# Fitting an antibody to acylphosphatase

The target is a eukaryotic acylphosphatase, a small enzyme that hydrolyzes acyl phosphates. Its sequence: MANVYKFKFNVRGKVQGVFFRKYTKLEADKLGIKGYVRNEEDGSVSGEGQTNDESKMNEFKHFLESVGSPNSKIESCSFTLDNDSTSNYDSFNILY

The site combines a loop, the helix that follows it and several neighboring segments. The binder is an antibody Fv, which starts as: VH: QVQLQESGPGLVKPSETLSLTCTVSGFISGKYYYHWVRQAPGKGLEWLGVIFLLYGAEYNTPFTSRLTISVDTSKNQFSLKLSSVTAADTAVYYCARASGDTILHWGQGTLVTVSS VL: EIVLTQSPDFQSVTPKEKVTITCRASQSVLKNLHWYQQKPDQSPKLLIKHASTLQSGIPSRFSGSGSGTDFTLTINSLEAEDAATYYCQQVQDEIRTFGQGTKLEIK

Here is the predicted structure of the unmutated complex.
């Protein structure tokens, strides 16, 4: 049985149209995080992630909470473990 | 206020490489996004691509095999190379700088004609 | 690719009239749509960002509305200097696209 960390996130602020999803995918690919990111109708960016590496998950969390894309403004970030998720991803994708 | 200026040959032969440079007053910064946009005579604006200082470039789909955008921070320049040009690539080429998702500063544009 | 279709392609207009230009996206762009103005022989200029937010320095006679797939640029009382070509641009996709343009000329 694989030990996999699964999580959901929602980032609020000036995060749409500023390549935030692009930078999130680049960071996820660098860290080996699988999942997705998308723009929401309320102006936020949300997604899901999975990894078997807690250290890489924590690096990704830091990116979402504090780094983002150039000229983004992160006002809040919700990051929640989702231990009961049945989703399984083989790559990290931007959903439109 | 930042100023952008396109430079390069105004005439390019078919099948050759179109090469343009945009010089940015001040400095090139990871805080901004640097774009190329073109406009064929009498036609609309066509987005070509953008460069992210730390993460490389993104290209419009029809150009992914022919277009390279690069940056030289020591010269405060970013550049466009478009290979295998045809008459359809005749256009005014604009360089531009975006703050976030909007382009606020454009170069004056330079006409490049592809002709024998 | 997100295709933006503007209407009309061309309109001959009289000063002080209200002018409406539309932009239709092939799929939802939420509010991630901008309007640019391009006067003859000039570089484009940002007018409206995020569907409805007026850019600093732009006259209040310009306004924008819409979300999703249907967007409108309105010039409430046309001035002679508003003769230009107007482009919508979507930034929902990292691959940006422009509409084909709407040219306004003064009668």
């Amino acid at each position: 049985m694989a030990n996999v960390y699964k999580f959901k996130f929602n980032v609020r602020g000036k995060v749409q149209g500023v390549f935030f999803r692009k930078y999130t995918k680049l960071e996820a690919d660098k860290l080996g995080i699988k999942g997705y990111v998308r723009n929401e109708e309320d102006g936020s960016v949300s997604g899901e992630g999975q990894t078997n590496d807690e250290s890489k998950m924590n690096e990704f969390k830091h990116f979402l909470e504090s780094v983002g894309s150039p000229n983004s403004k992160i006002e809040s970030c919700s990051f929640t473990l989702d231990n009961d998720s049945t989703s399984n991803y083989d790559s990290f994708n931007i959903l439109y | 206020q930042v100023q952008l200026q396109e430079s390069g040959p105004g005439l390019v032969k078919p099948s050759e490489t179109l090469s343009l440079t945009c010089t940015v007053s001040g400095f090139i910064s990871g805080k901004y996004y640097y774009h190329w946009v073109r406009q064929a005579p009498g036609k609309g604006l066509e987005w070509l691509g953008v460069i992210f200082l730390l993460y490389g470039a993104e290209y419009n789909t029809p150009f992914t095999s022919r277009l390279t955008i690069s940056v030289d921070t020591s010269k405060n320049q970013f550049s466009l190379k478009l290979s295998s040009v045809t008459a359809a690539d005749t256009a005014v080429y604009y360089c531009a700088r975006a703050s976030g998702d909007t382009i606020l500063h454009w170069g004056q544009g330079t006409l490049v004609t592809v002709s024998s | 690719e997100i295709v933006l279709t503007q209407s009309p392609d061309f309109q001959s207009v009289t000063p002080k009239e209200k002018v409406t230009i539309t932009c239709r996206a092939s799929q939802s762009v939420l509010k991630n749509l901008h309007w640019y103005q391009q006067k003859p022989d000039q570089s484009p200029k940002l007018l409206i960002k995020h569907a409805s937010t007026l850019q600093s320095g732009i006259p209040s006679r310009f306004s924008g509305s819409g979300s999703g797939t249907d967007f409108t640029l309105t010039i409430n009382s046309l001035e002679a200097e508003d003769a230009a070509t107007y482009y919508c641009q979507q930034v929902q996709d990292e691959i940006r696209t422009f509409g084909q343009g709407t040219k306004l000329e003064i009668k």

Binder residues carry H: or L: for the heavy or light chain, target residues have no prefix, and numbering runs sequentially along each chain. Every structure and binding effect described here is predicted by computation, not measured.

At the start, both chains gather around Phe19. The heavy chain also covers Lys22, Tyr23 and Leu26 on the helix, while the light chain reaches Arg21, Asn39 and Tyr96.

## CDR-L3 and the helix-facing CDR-H2

Would L:Gln92→Thr/L:Asp93→Gln count as affinity maturation? No, it erodes predicted affinity relative to the start. L:Gln92 hydrogen-bonds to Asn39 and, through its backbone, to Arg21, while L:Asp93 only grazes Arg21 and Tyr96. The shorter threonine may fail to reach Asn39, but the variant cannot be placed reliably, and neither substitution is tested alone.

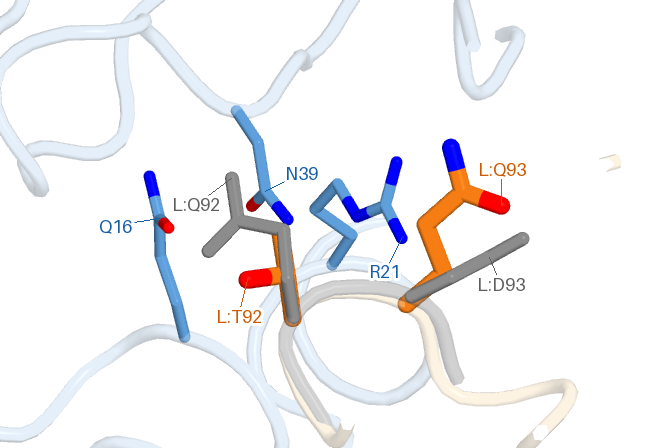
L:Gln92→Thr/L:Asp93→Gln near Gln16, Arg21 and Asn39, with the old binder laid onto the new pose, old side chains gray, new ones orange and target residues blue. Dashes in these pictures mark polar contacts in a single prediction; only those that persist from model to model count as bonds in the text.

Is the H:Phe52→Leu variant a poorer binder than the running best? No, it is predicted to be a far better one, and it becomes the running best. Phenylalanine lies against Phe19, Lys22 and Tyr23; leucine keeps Phe19 and Lys22. The contacts alone do not explain the gain, though a smaller, still hydrophobic side chain may fit more easily against the helix.

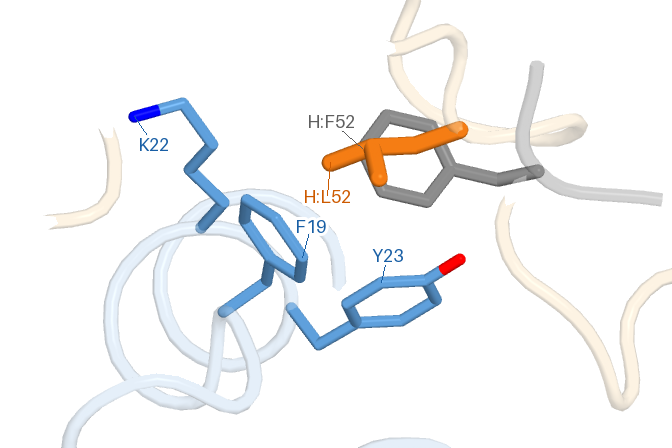
H:Phe52→Leu beside Phe19, Lys22 and Tyr23.

Does H:Tyr55→Glu improve complementarity at the interface? No, predicted binding worsens sharply. The tyrosine rests against Lys22, and the glutamate variant has no dependable pose. An acid beside a lysine sounds attractive, but lysine also has a long hydrocarbon stem, and this spot probably needs nonpolar packing.

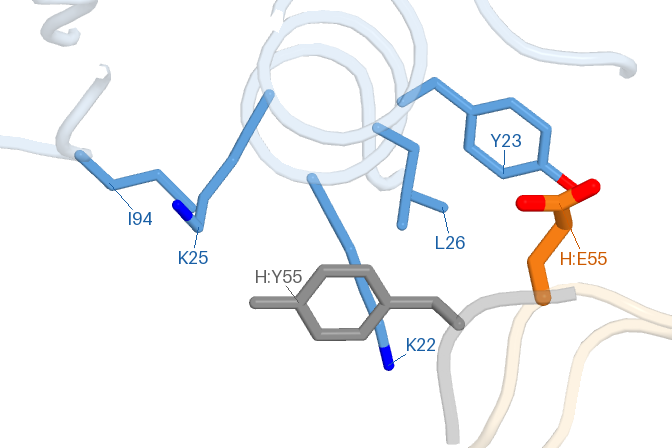
H:Tyr55→Glu with Lys22, Tyr23 and Leu26.

Would L:Arg96→Ile mature affinity? No, computed affinity falls steeply. The arginine hydrogen-bonds to the Gly17 backbone and leans on Phe19. Isoleucine is shorter and its side chain cannot donate a hydrogen bond, which may be why no convincing complex emerges.

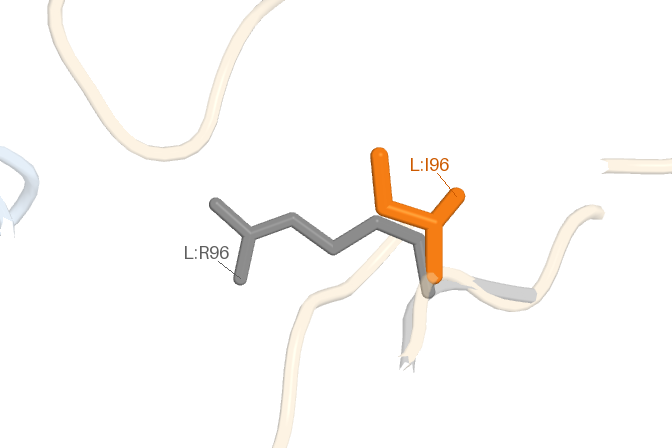
L:Arg96→Ile, with the old binder laid onto the new pose and no target residue close enough to draw.

Is H:Tyr55→Asp/H:Asp101→Trp/L:Glu94→Thr a poorer binder than the running best? Yes, far poorer in the prediction. Beforehand, H:Tyr55 touches Lys22, H:Asp101 forms a salt bridge with Lys14, and L:Glu94 pairs with Arg21 and Lys22. Removing those charge pairs and the aromatic ring could all hurt, but the new pose is uncertain and the effects cannot be separated.

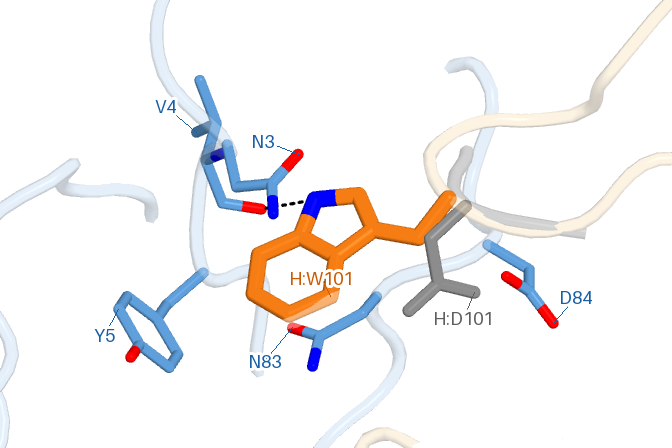
H:Asp101→Trp near Val4, Tyr5 and Asn83, with the old binder laid onto the new pose.

Does H:Tyr55→Leu/L:Asp93→Asn make the interface more complementary? Yes, modelled binding improves, and both substitutions carry forward. Where tyrosine meets only Lys22, leucine also reaches Tyr23 and Leu26, a patch that plausibly suits its nonpolar shape. L:Asn93 settles against Tyr96, whereas the aspartate has no steady partner. Elsewhere, H:Tyr33 gains packing with Val18 and the H:Gly100 backbone hydrogen-bonds to Asn71. Either substitution, or both, could be responsible.

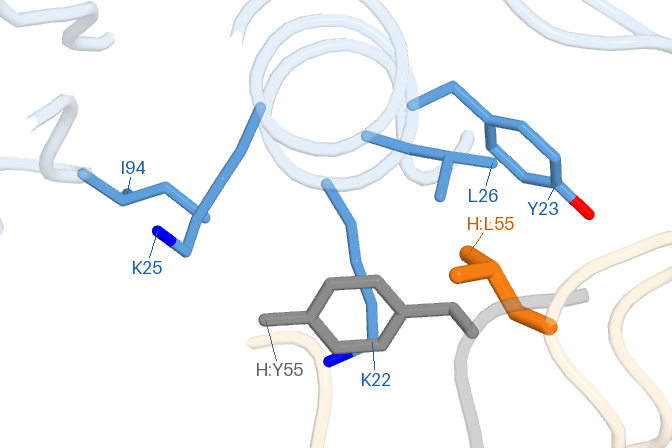
H:Tyr55→Leu beside Lys22, Tyr23 and Leu26.

Would H:Leu53→Asn be an affinity-maturing change? No, predicted affinity stays about flat, so leucine remains. Its backbone hydrogen bond to Tyr23 gives way to glancing contact with Tyr23 and Pro70, suggesting that this bond contributes little.

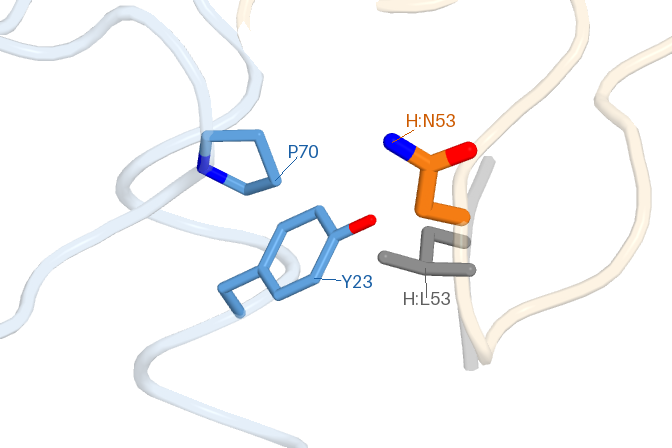
H:Leu53→Asn with Tyr23 and Pro70.

Does H:Leu52→Phe/H:Leu55→Trp/H:Ser99→Tyr make a poorer binder than the running best? Yes, it is expected to be much poorer. H:Phe52 meets Pro70 instead of Phe19 and Lys22, and H:Trp55 retains only Tyr23. H:Tyr99 packs against Asn71, which serine merely brushes, but contacts elsewhere with Gly17, Val18 and Tyr23 disappear. Given the earlier result at H:52, the returning phenylalanine is a likely contributor.

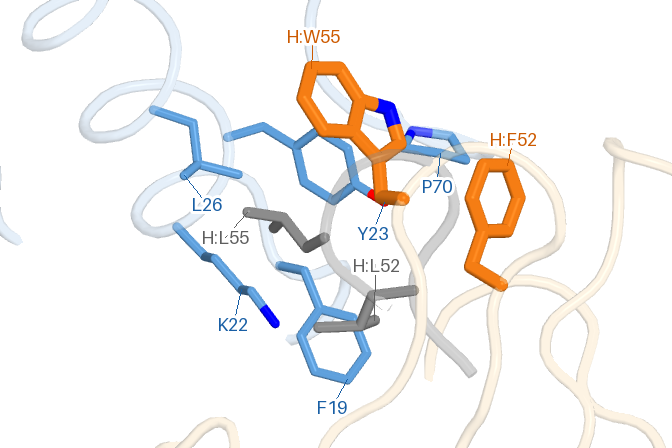
H:Leu52→Phe/H:Leu55→Trp among Phe19, Lys22, Tyr23, Leu26 and Pro70.

## Around the Gly17–Phe19 loop

Does H:Tyr33→Phe improve the fit to the target? No, predicted binding is essentially unchanged, and tyrosine stays. Dropping the hydroxyl removes hydrogen bonds to the Val18 and Asn71 backbones, and H:Leu53 loses its bond to Tyr23. Yet the ring still covers Val18 and Phe19, now with Pro70, so packing seems to matter more than the hydroxyl.

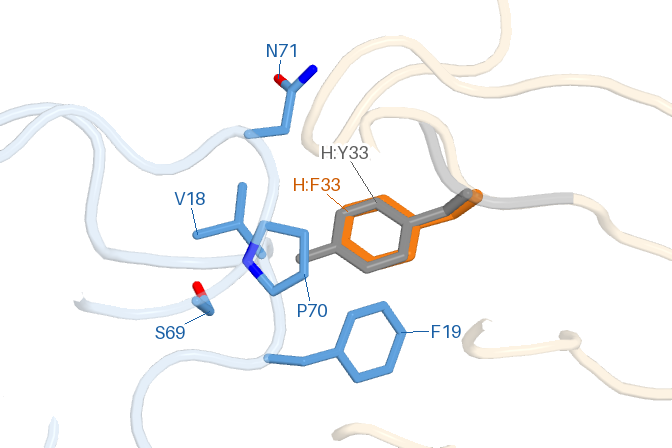
H:Tyr33→Phe beside Val18, Phe19, Pro70 and Asn71.

Would L:Gln92→Trp/L:Asn93→Val/L:Glu94→Leu count as affinity maturation? No, it severely erodes computed affinity. The existing stretch hydrogen-bonds to Asn39 through L:Gln92, touches Tyr96 through L:Asn93, and uses L:Glu94 for a salt bridge to Arg21 and a hydrogen bond to Tyr96. Hydrophobic replacements probably cannot sustain this polar network, and the variant finds no reliable pose.

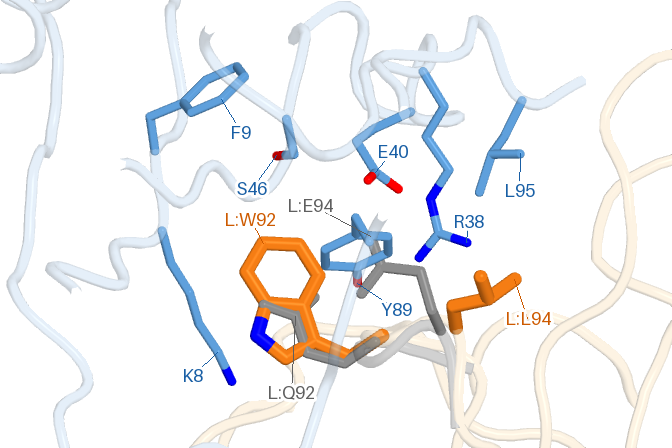
L:Gln92→Trp/L:Glu94→Leu near Lys8, Arg38 and Glu40, with the old binder laid onto the new pose.

Is H:Tyr33→Glu/H:Asp101→Thr a poorer binder than the running best? Yes, by a wide predicted margin. H:Glu33 keeps only the Phe19 contact, and H:Thr101 skims Gly17 and Val18 where aspartate sits against Gly17. New contacts from H:Leu55 to Phe19 and L:Gln92 to Gln16 come with losses at H:Val50, H:Leu52 and H:Leu53. Putting a charge in place of a packed ring may be costly, though the threonine could also contribute.

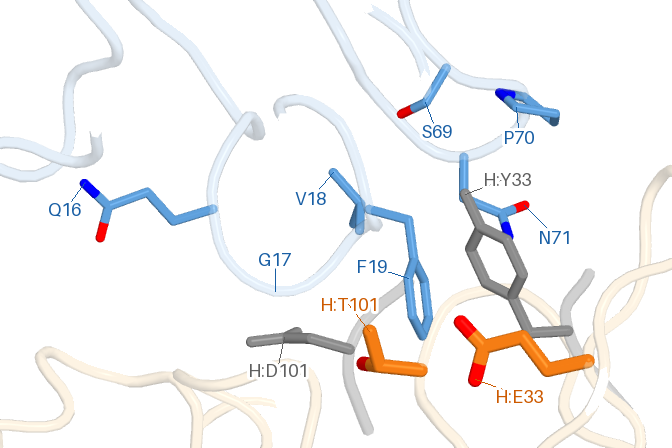
H:Tyr33→Glu/H:Asp101→Thr with Gly17, Val18, Phe19 and Asn71.

Does L:Arg96→Pro improve complementarity? No, modelled binding becomes far worse, with no trustworthy pose. Like isoleucine, proline cannot reproduce arginine's hydrogen bond to Gly17, and it may also miss Phe19. Both results point to a need for arginine's reach and polar tip.

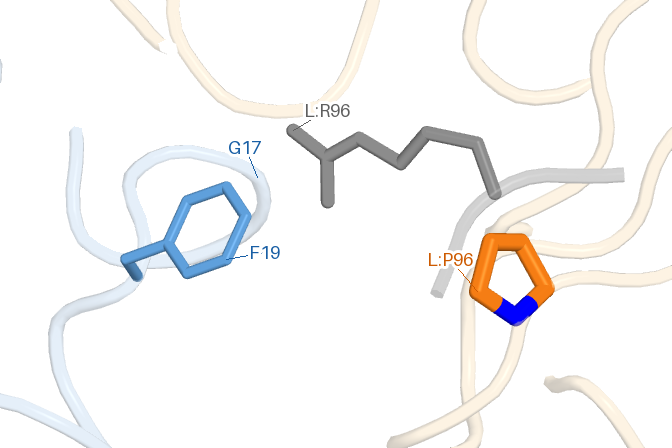
L:Arg96→Pro beside Gly17 and Phe19.

## The Pro70 loop and the helix face

Would H:Gly30→Lys mature affinity? No, predicted affinity holds roughly level, and glycine is kept. Both residues only brush Pro70, so the added side chain apparently finds little to engage.

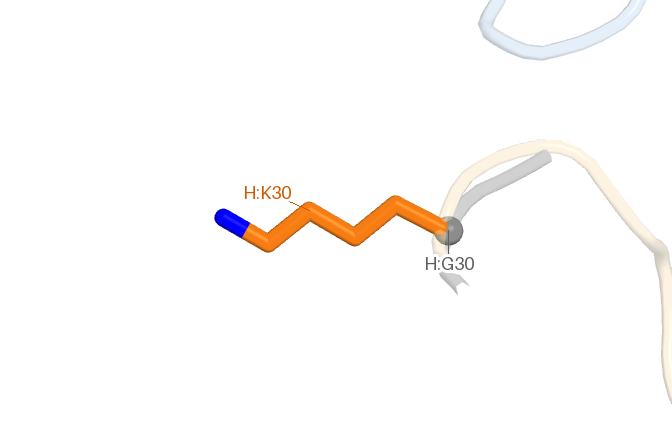
H:Gly30→Lys, with no target residue close enough to draw.

Is H:Glu58→Ile/H:Ser99→Glu/L:Asn93→Phe a poorer binder than the running best? No, it is predicted to bind better, and all three substitutions carry forward. H:58 trades a salt bridge with Lys22 for packing against Phe19 and Lys22. L:Phe93 keeps the Tyr96 contact with a larger, aromatic surface, while H:Glu99, like serine, hardly reaches Asn71. Added nonpolar packing is a plausible explanation, but no single substitution can take the credit.

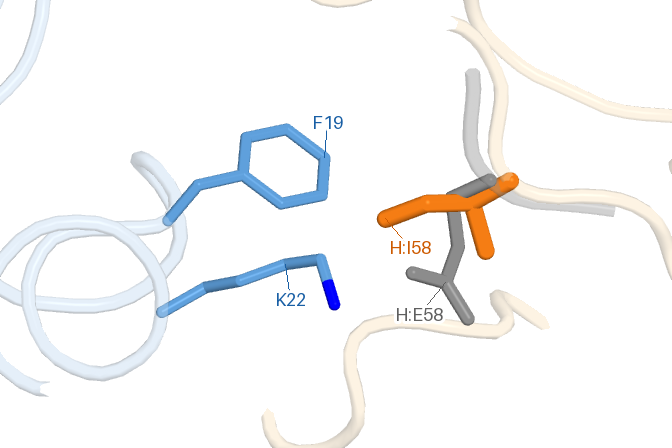
H:Glu58→Ile beside Phe19 and Lys22.

Does H:Leu55→Trp improve the fit at the interface? No, computed binding is about the same, so leucine stays. Tryptophan covers the same Tyr23 and Leu26, while H:Ile58 loses touch with Lys22. This tolerance suggests that tryptophan was not the main problem in its earlier triple substitution, although the surroundings now differ.

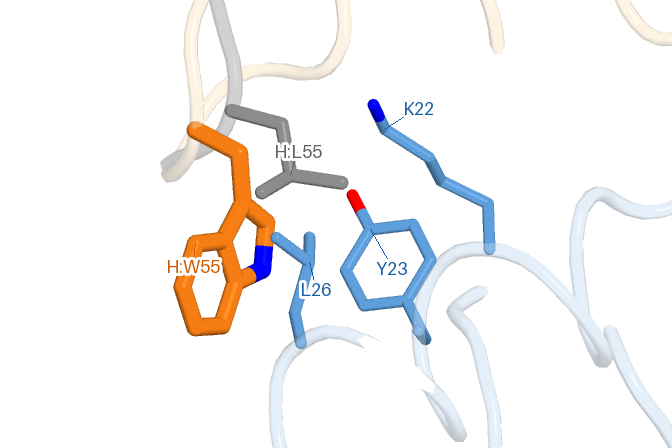
H:Leu55→Trp with Lys22, Tyr23 and Leu26.

Would H:Lys31→Thr be an affinity-maturing change? No, predicted affinity stays flat, and lysine remains. Faint contact with Pro70 and Asn71 becomes a hydrogen bond from the threonine's backbone to Asn71. At this edge, such a bond may simply replace one with water.

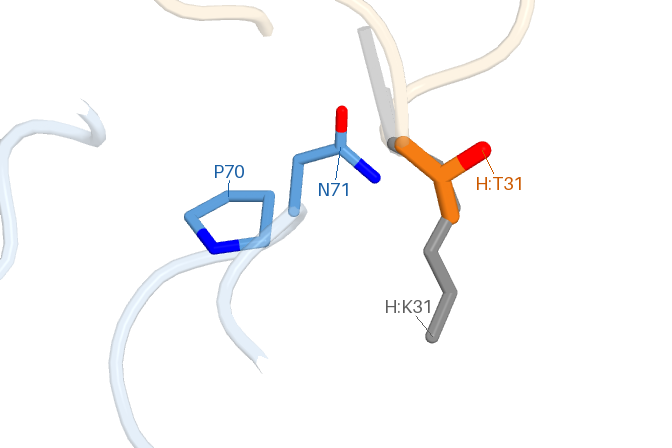
H:Lys31→Thr beside Pro70 and Asn71.

Is H:Lys31→Asp/H:Leu53→Trp/H:Leu55→Ile a poorer binder than the running best? No, it is modelled as roughly equivalent, and the running best stands. H:31 still only grazes Pro70 and Asn71 despite the reversed charge. H:Trp53 turns a light touch on Tyr23 into a hydrogen bond from its own backbone, and H:Ile55 preserves packing with Tyr23 and Leu26 while adding Lys22. Extra contacts need not raise predicted affinity.

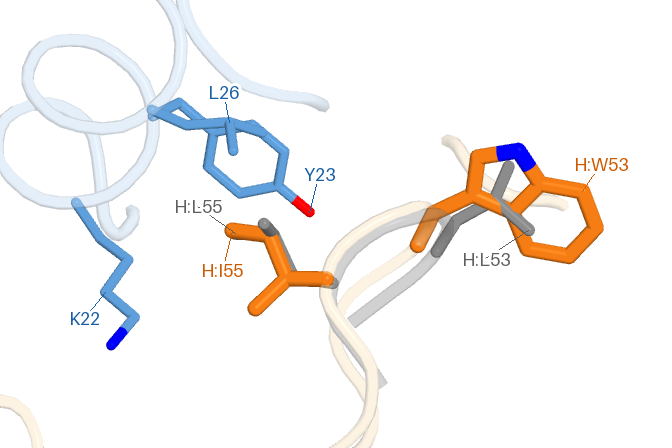
H:Leu53→Trp/H:Leu55→Ile with Lys22, Tyr23 and Leu26.

## The whole interface

The best design overall differs from the start by H:Phe52→Leu/H:Tyr55→Leu/H:Glu58→Ile/H:Ser99→Glu/L:Asp93→Phe. It is predicted to bind far better, with a confidently modelled interface. Its sequence: VH: QVQLQESGPGLVKPSETLSLTCTVSGFISGKYYYHWVRQAPGKGLEWLGVILLLLGAIYNTPFTSRLTISVDTSKNQFSLKLSSVTAADTAVYYCARAEGDTILHWGQGTLVTVSS VL: EIVLTQSPDFQSVTPKEKVTITCRASQSVLKNLHWYQQKPDQSPKLLIKHASTLQSGIPSRFSGSGSGTDFTLTINSLEAEDAATYYCQQVQFEIRTFGQGTKLEIK

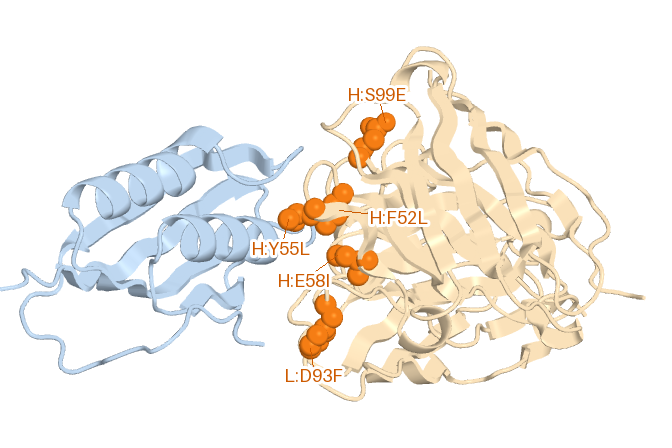
The final complex, with the target pale blue, the binder pale orange and side chains that differ from the start as orange spheres.

The predictions favor a nonpolar heavy-chain surface over Phe19 and the helix. Leucine in place of phenylalanine at H:52 is the clearest single gain. H:55 accepts leucine, tryptophan or isoleucine, and H:33 does about equally well with tyrosine or phenylalanine. Isoleucine at H:58 and phenylalanine at L:93, facing Tyr96, are favored as part of a group.

On the light chain, they favor keeping specific polar contacts: L:Arg96 to the Gly17 backbone and, judging only from combined substitutions, L:Gln92 to Asn39 and L:Glu94 to Arg21. The substitutions tried at H:30, H:31 and H:53 make little difference.

The predictions argue against an acid at H:55, and probably at H:33, against a short nonpolar residue at L:96, and against making the whole L:92–94 stretch hydrophobic.